Researcher: The target is an MxaD family protein from Pseudomonadales: MEEVTVRQTFPHAAAKVWQITGDFGGLKNWLPGVVSCTVQGEGARDQGGNALRVVQLLDGSVARESLESFDATRMHYVYAIKEAKGFSPEQQFSASFQVSPLAPDGCEVIWIARFSVPGDLSQEKIDKARQRVVQMYQFFLGHLATVL

The starting minibinder is: SEDELINRQIVQAVEILLPDLSEEEKEELKQILFKVRDGYREKYKGYSRKEAKQKLFKEFQDIMKEFYKENN

Computed backbone of the complex, before any changes:
């Protein structure tokens, strides 16, 4: 299992950033490349829920992502990719998203991806997969900064 | 400069959001988006700087979606 962490600070209150990013069905409001995002079901799986966001992307593909855990007090949630372009059924991808207050003001977003790679994948290709996730999250958080 | 920042954002958007375009298609799309950027301040004259930039990026997404549809 591979793990990558992306961090970015924002000169905004954590609650303001969480209001946008903590809305599980609200990806269209801040994530570039989202044509639509709808939620089927409700609640996080670790609490007996079955919420699934269905995300239409500008390349015509659809991603399906389950809500694994959600804690609004901590401004933290975990999601898993159940279906996406380029993902085989055996691949695992989950991520945690957290907004943390900073003293005396502002906040930090911490986005951690955990994912499997094919067992015979070269180290060079593993490193590229890691780099692509880092670059993707950095791009998304850069765009979030423009929305705030 | 702000134009250099927008250029980097254009390059990132094409590479991250449409990774399966050919290199020729990616370059063509980048050039289209650069031309749209060149005129955006006049096009969105009367909006705040933030609002004009948001409208520009929405226009980028619409163009990228249409370009992908036409080439795939």
């Amino acid at each position: 299992m591979e793990e990558v962490t992306v961090r970015q600070t924002f000169p905004h209150a954590a609650a303001k950033v969480w209001q946008i990013t903590g809305d599980f069905g609200g990806l269209k409001n801040w994530l570039p490349g989202v044509v639509s995002c709808t939620v089927q079901g409700e609640g996080a799986r670790d609490q007996g829920g079955n919420a699934l966001r269905v995300v239409q992307l500008l390349d015509g593909s659809v991603a399906r992502e389950s809500l694994e855990s959600f804690d609004a007090t901590r401004m933290h949630y975990v999601y898993a990719i159940k279906e996406a372009k380029g993902f085989s059924p055996e691949q695992q991808f989950s991520a945690s998203f957290q907004v943390s207050p900073l003293a005396p003001d502002g906040c930090e977003v911490i986005w951690i991806a955990r994912f499997s790679v094919p067992g015979d994948l070269s180290q060079e290709k593993i490193d590229k997969a890691r780099q692509r996730v880092v670059q993707m999250y950095q791009f998304f958080l850069g765009h979030l900064a423009t929305v705030l | 400069s702000e134009d250099e920042l927008i250029n980097r954002q254009i390059v990132q958007a094409v590479e991250i959001l449409l990774p399966d375009l050919s290199e020729e298609e990616k370059e063509e799309l980048k050039q289209i988006l650069f031309k749209v950027r060149d005129g955006y301040r006049e096009k969105y004259k009367g909006y705040s700087r933030k609002e004009a930039k948001q409208k520009l990026f929405k226009e980028f997404q619409d163009i990228m979606k249409e370009f992908y549809k036409e080439n795939n």

Modeller: However plausible they sound, all structures and binding effects here are computed, not measured.

Researcher: I put it to you that A13->I + Q54->G would impair the binder's recognition of the target. True?

Modeller: True, recognition is predicted to suffer. Binder residue 13 rests on target F139 either way, so the larger side chain finds no new partner. Glycine gives up Q54's faint contact with target T146 and V147, and may loosen helix 3. Either substitution could be responsible.

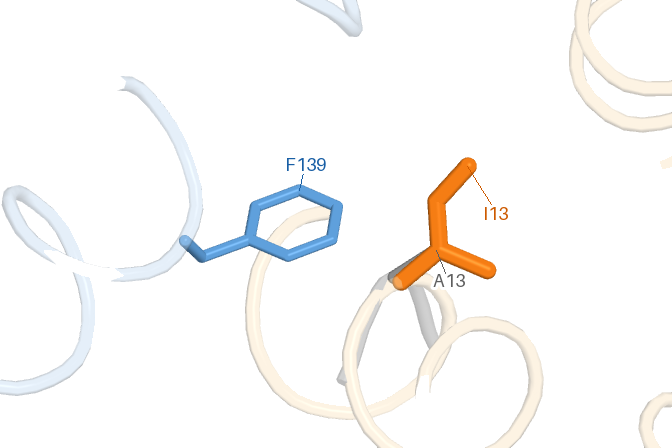
A13->I beside target F139, with the old side chain gray, the new one orange and target residues blue. In every panel, a dashed line is a polar contact in that particular model; only those that persist from model to model count as bonds in the text.

Researcher: Tell me whether Q12->L + I16->L affects binding.

Modeller: It doesn't appear to in the predictions. Both helix 1 leucines still meet target F139. L16 keeps target M136 but loses Q135 and a backbone hydrogen bond to R132, while binder Q9 gains target F139 and G142. These shifts may offset each other.

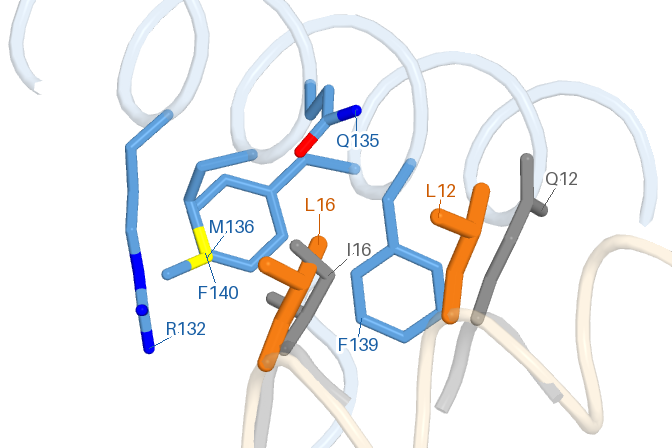
I16->L and Q12->L with target R132, Q135, M136, F139 and F140.

Researcher: Is the Q12->W + L18->Y variant worth synthesizing for tighter binding?

Modeller: No, it is expected to bind worse. W12 stays on target F139, and Y18, in the loop, adds target L58 to D59. But binder L17 and M64 lose L58, and Q61 loses its hydrogen bond to the target G33 backbone. The bulky rings may displace useful packing.

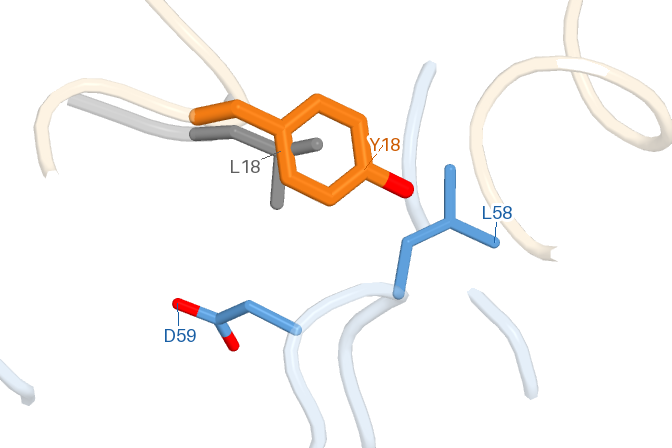
L18->Y with target L58 and D59.

Researcher: Imagine a version differing from the parent only by L18->I + K50->E. How would its affinity compare?

Modeller: Predicted affinity is lower. I18 keeps target D59, though binder I16 slips off target Q135. On helix 3, K50 donates a hydrogen bond to the target L148 backbone, which glutamate cannot replace. That is a plausible cost, but it isn't isolated.

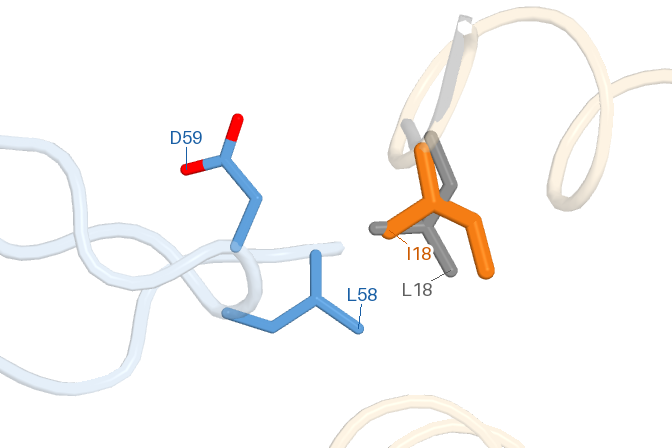
L18->I with target L58 and D59.

Researcher: Suppose I say E15->D + Q61->R would impair recognition. True?

Modeller: Not true; modelled recognition stays steady. D15 drops a marginal contact with target R132. R61 gives up target P32 and G33 and brings positive charge near target K28, while binder Q9 gains target F139. Q61's original contacts therefore look dispensable.

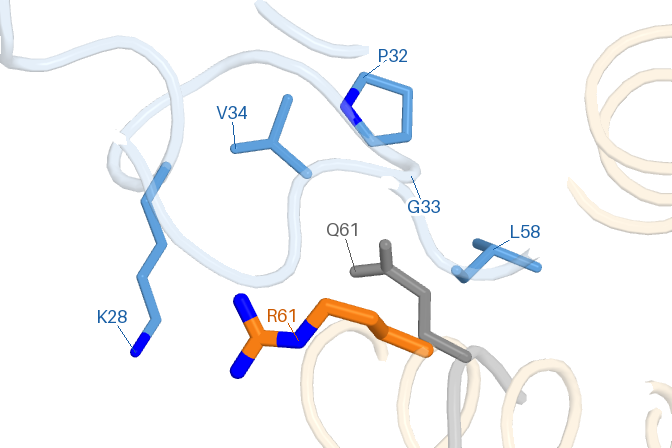
Q61->R with target K28, P32, G33, V34 and L58.

Researcher: Does N7->D + Q61->F affect binding?

Modeller: It seems to: predicted binding improves. Residue 7 has no stable target contact before or after. F61, on helix 3, trades the hydrogen bond to target G33 for packing against both P32 and H143, whose rings suit an aromatic neighbour. That probably drives the gain, though D7 may contribute. This variant becomes the parent.

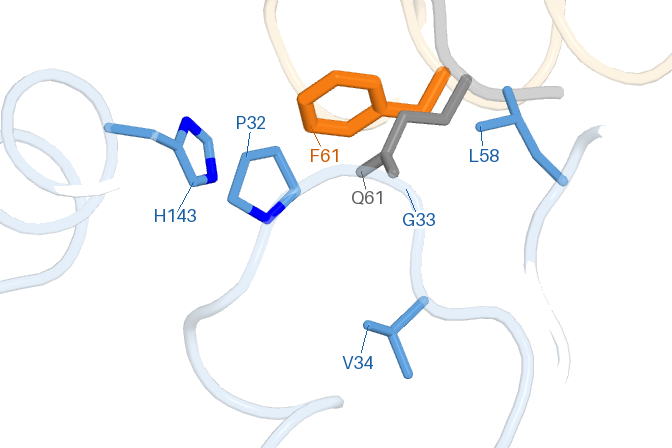
Q61->F with target P32, G33, V34, L58 and H143.

Researcher: Would K50->L + F61->M be worth making?

Modeller: No, its computed binding is worse. L50 touches target T146 but cannot hydrogen bond to L148. M61 keeps target P32 and loses H143, suggesting that a flexible chain spans the two less well than a ring.

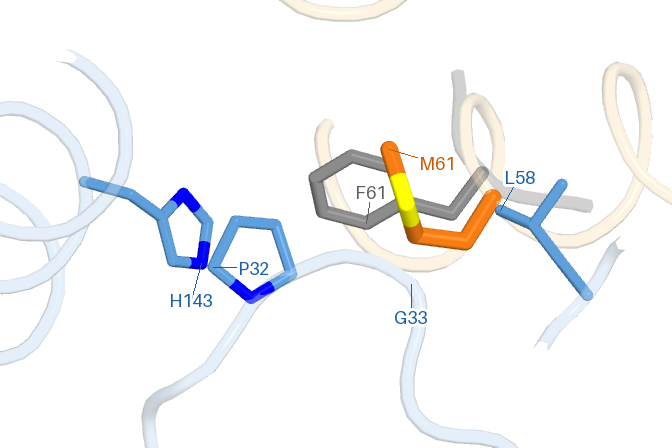
F61->M with target P32, G33, L58 and H143.

Researcher: How would affinity compare with only D20->E + F57->N added to the parent?

Modeller: It is predicted to fall. In the loop, E20 preserves the salt bridge to target K85 and adds packing there. On helix 3, N57 exchanges F57's packing on target H143 for a hydrogen bond to T146, and binder K53 loses T146. Removing the ring seems the likelier cost.

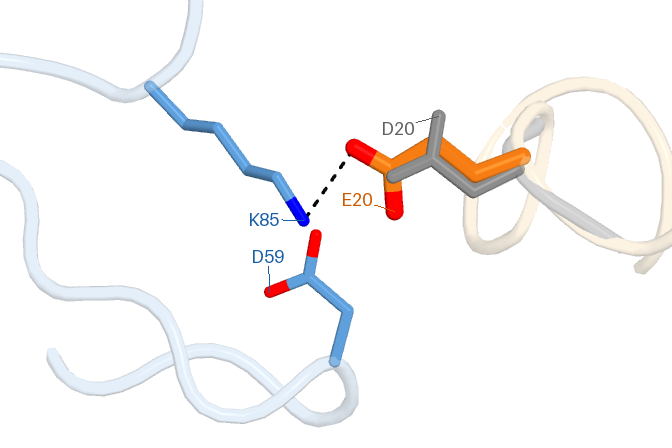
D20->E with target D59 and K85.

Researcher: True or not: Q12->A + K65->E would impair recognition.

Modeller: Not true; recognition holds steady in the model. Even alanine at 12 reaches target F139. E65, on helix 3, loses target V35 but keeps L58 despite the reversed charge. Neither glutamine's length nor lysine's charge appears essential.

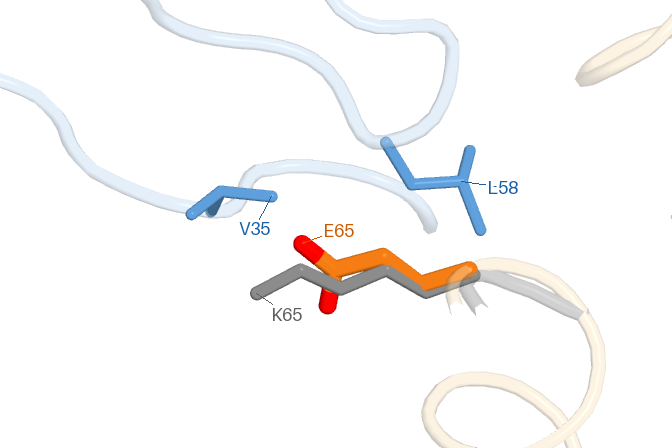
K65->E with target V35 and L58.

Researcher: Tell me whether Q9->M + K53->I changes binding.

Modeller: It seems to: computed binding improves. Q9, on helix 1, only grazes the target, whereas M9 settles against target F139 and H143, plausibly because a flexible nonpolar chain fits against their rings. I53 loses K53's contact with target T146, and binder F57 moves there from H143. The credit can't be divided, but both substitutions enter the parent.

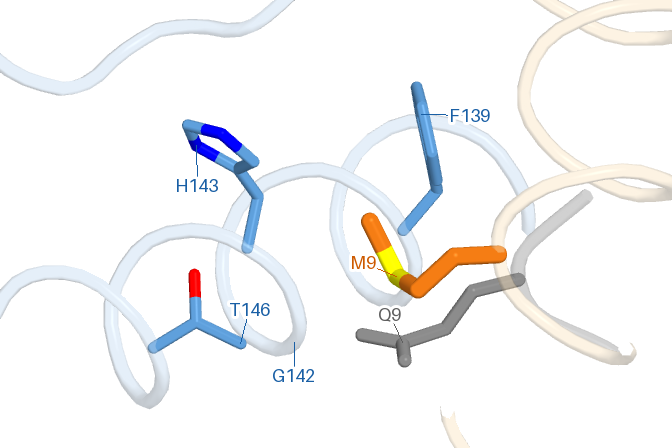
Q9->M with target F139, G142, H143 and T146.

Researcher: If I want tighter binding, should I synthesize A13->S + L17->M?

Modeller: No, it is modelled as binding worse. S13 still touches target F139, and M17, also on helix 1, keeps target P32, G33, L58 and F139. The contacts don't explain the drop, though a hydroxyl may be unwelcome in such nonpolar surroundings.

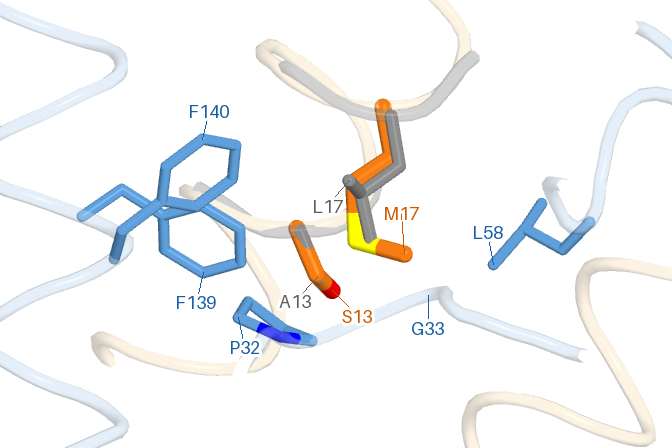
L17->M and A13->S with target P32, G33, L58, F139 and F140.

Researcher: Picture the parent with just Q12->L + K65->L. How does affinity compare?

Modeller: Expected affinity is lower. L12 keeps target F139, and L65 keeps L58 but loses V35, as the tolerated E65 does. Elsewhere, binder M9, I53 and F57 gain contacts, but L17 loses target L58 and Y68 its hydrogen bond to target K85. Those indirect losses may matter more.

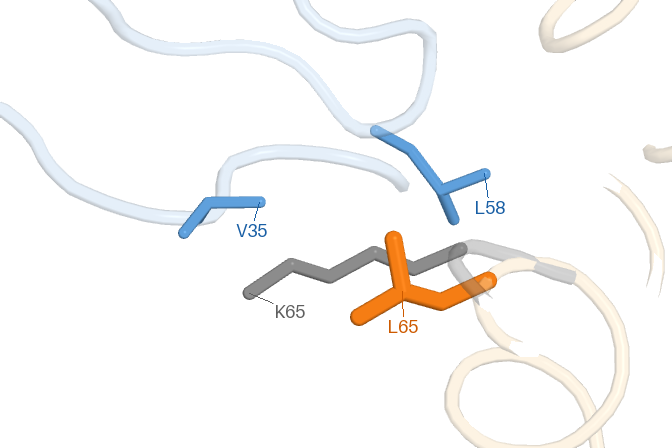
K65->L with target V35 and L58.

Researcher: My claim is that K50->L + F57->T would impair recognition. True?

Modeller: True, and the predicted loss is large. L50 forfeits the hydrogen bond to target L148 and only brushes T146. T57 loses F57's packing on T146 and scarcely reaches H143. Binder M9 also leaves target F139 and H143, and D20 approaches the like-charged target D59. This end of the interface seems to loosen as a whole.

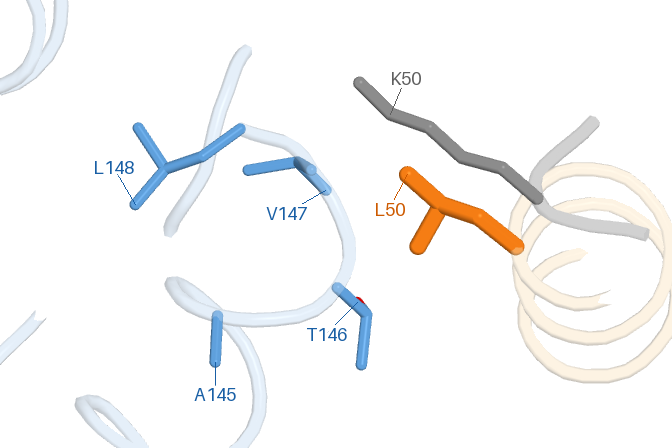
K50->L with target A145, T146, V147 and L148.

Researcher: Does M9->I + Y68->W make a difference to binding?

Modeller: It seems to: modelled binding weakens. Shorter, branched I9 merely skims target F139 and H143. W68, on helix 3, keeps target D59 and hydrogen bonds to its backbone, but loses tyrosine's bond to target K85. New contacts from binder L5 and Q54 apparently fail to compensate.

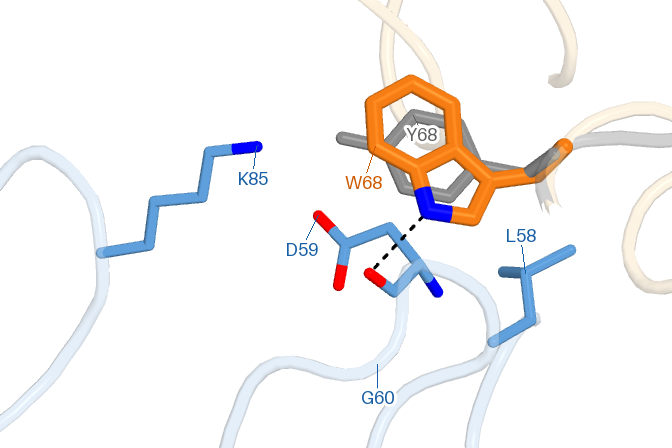
Y68->W with target L58, D59, G60 and K85.

Researcher: Is Q12->K + F57->S worth synthesizing?

Modeller: No, weaker binding is predicted. K12 still lies against target F139, but S57 makes no lasting contact. Binder M9 again loses target F139 and H143, and M64 loses target L58. Since M9 also lets go in the T57 variant, the F57 ring may help hold it in place.

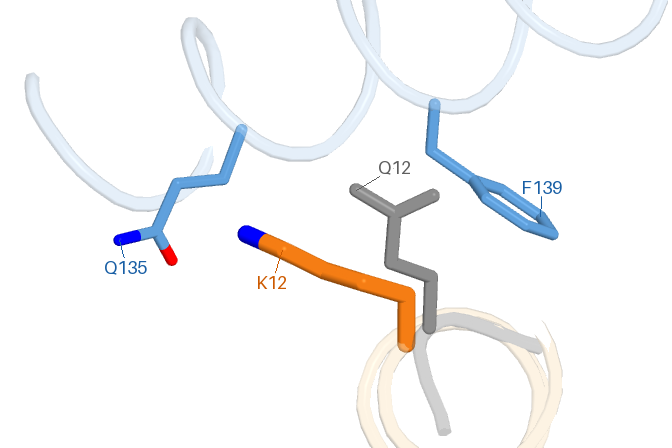
Q12->K with target Q135 and F139.

Researcher: How would a version differing only by L17->I + L18->Y compare in affinity?

Modeller: Its predicted affinity is far lower. I17 retains target L58 and F139 but loses P32 and G33, perhaps because it branches closer to the backbone. Y18 adds a hydrogen bond to the target L58 backbone. Despite some gains elsewhere, binder F57 loses target T146 and K65 loses target V35. Both worse variants containing Y18 have a second substitution, so its share is uncertain.

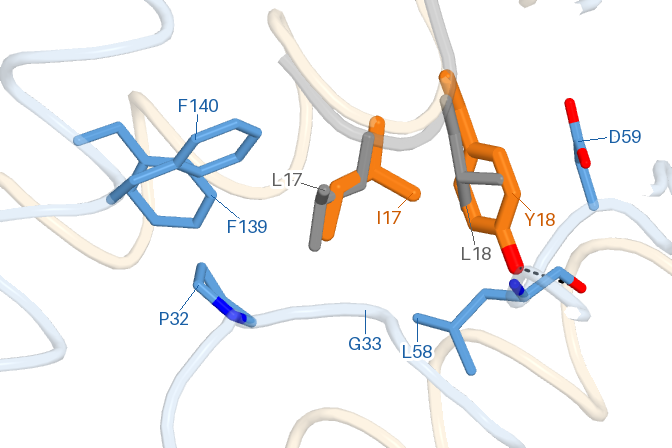
L17->I and L18->Y with target P32, G33, L58, D59, F139 and F140.

Researcher: Which design is best overall?

Modeller: The one carrying N7->D + Q9->M + K53->I + Q61->F, predicted to bind better than the start through a confidently modelled interface: SEDELIDRMIVQAVEILLPDLSEEEKEELKQILFKVRDGYREKYKGYSRKEAIQKLFKEFFDIMKEFYKENN

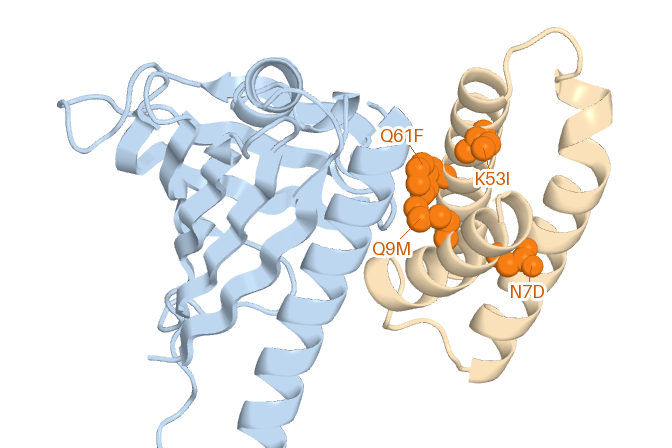
The final complex, target pale blue and binder pale orange, with side chains that differ from the start as orange spheres.

Researcher: What does this target want from a binder?

Modeller: The predictions favor nonpolar packing from helices 1 and 3. On helix 1, that means methionine at 9 against target F139 and H143, alanine at 13, isoleucine or leucine at 16, and leucine at 17 spanning target P32, G33, L58 and F139. On helix 3, it means phenylalanines at 57 and 61, covering target T146, H143 and P32, with M64 on target L58. Binder L18 sits against target L58 and D59.

Around that core, they favor keeping binder K50 for the target L148 backbone, and D20 and Y68 for target K85. Positions 12 and 65 tolerate some changes.

They disfavor small polar residues at 57, removing the lysine at 50, and replacing either leucine at 17 or 18. Because every substitution comes paired with another, these preferences for individual positions remain inferences.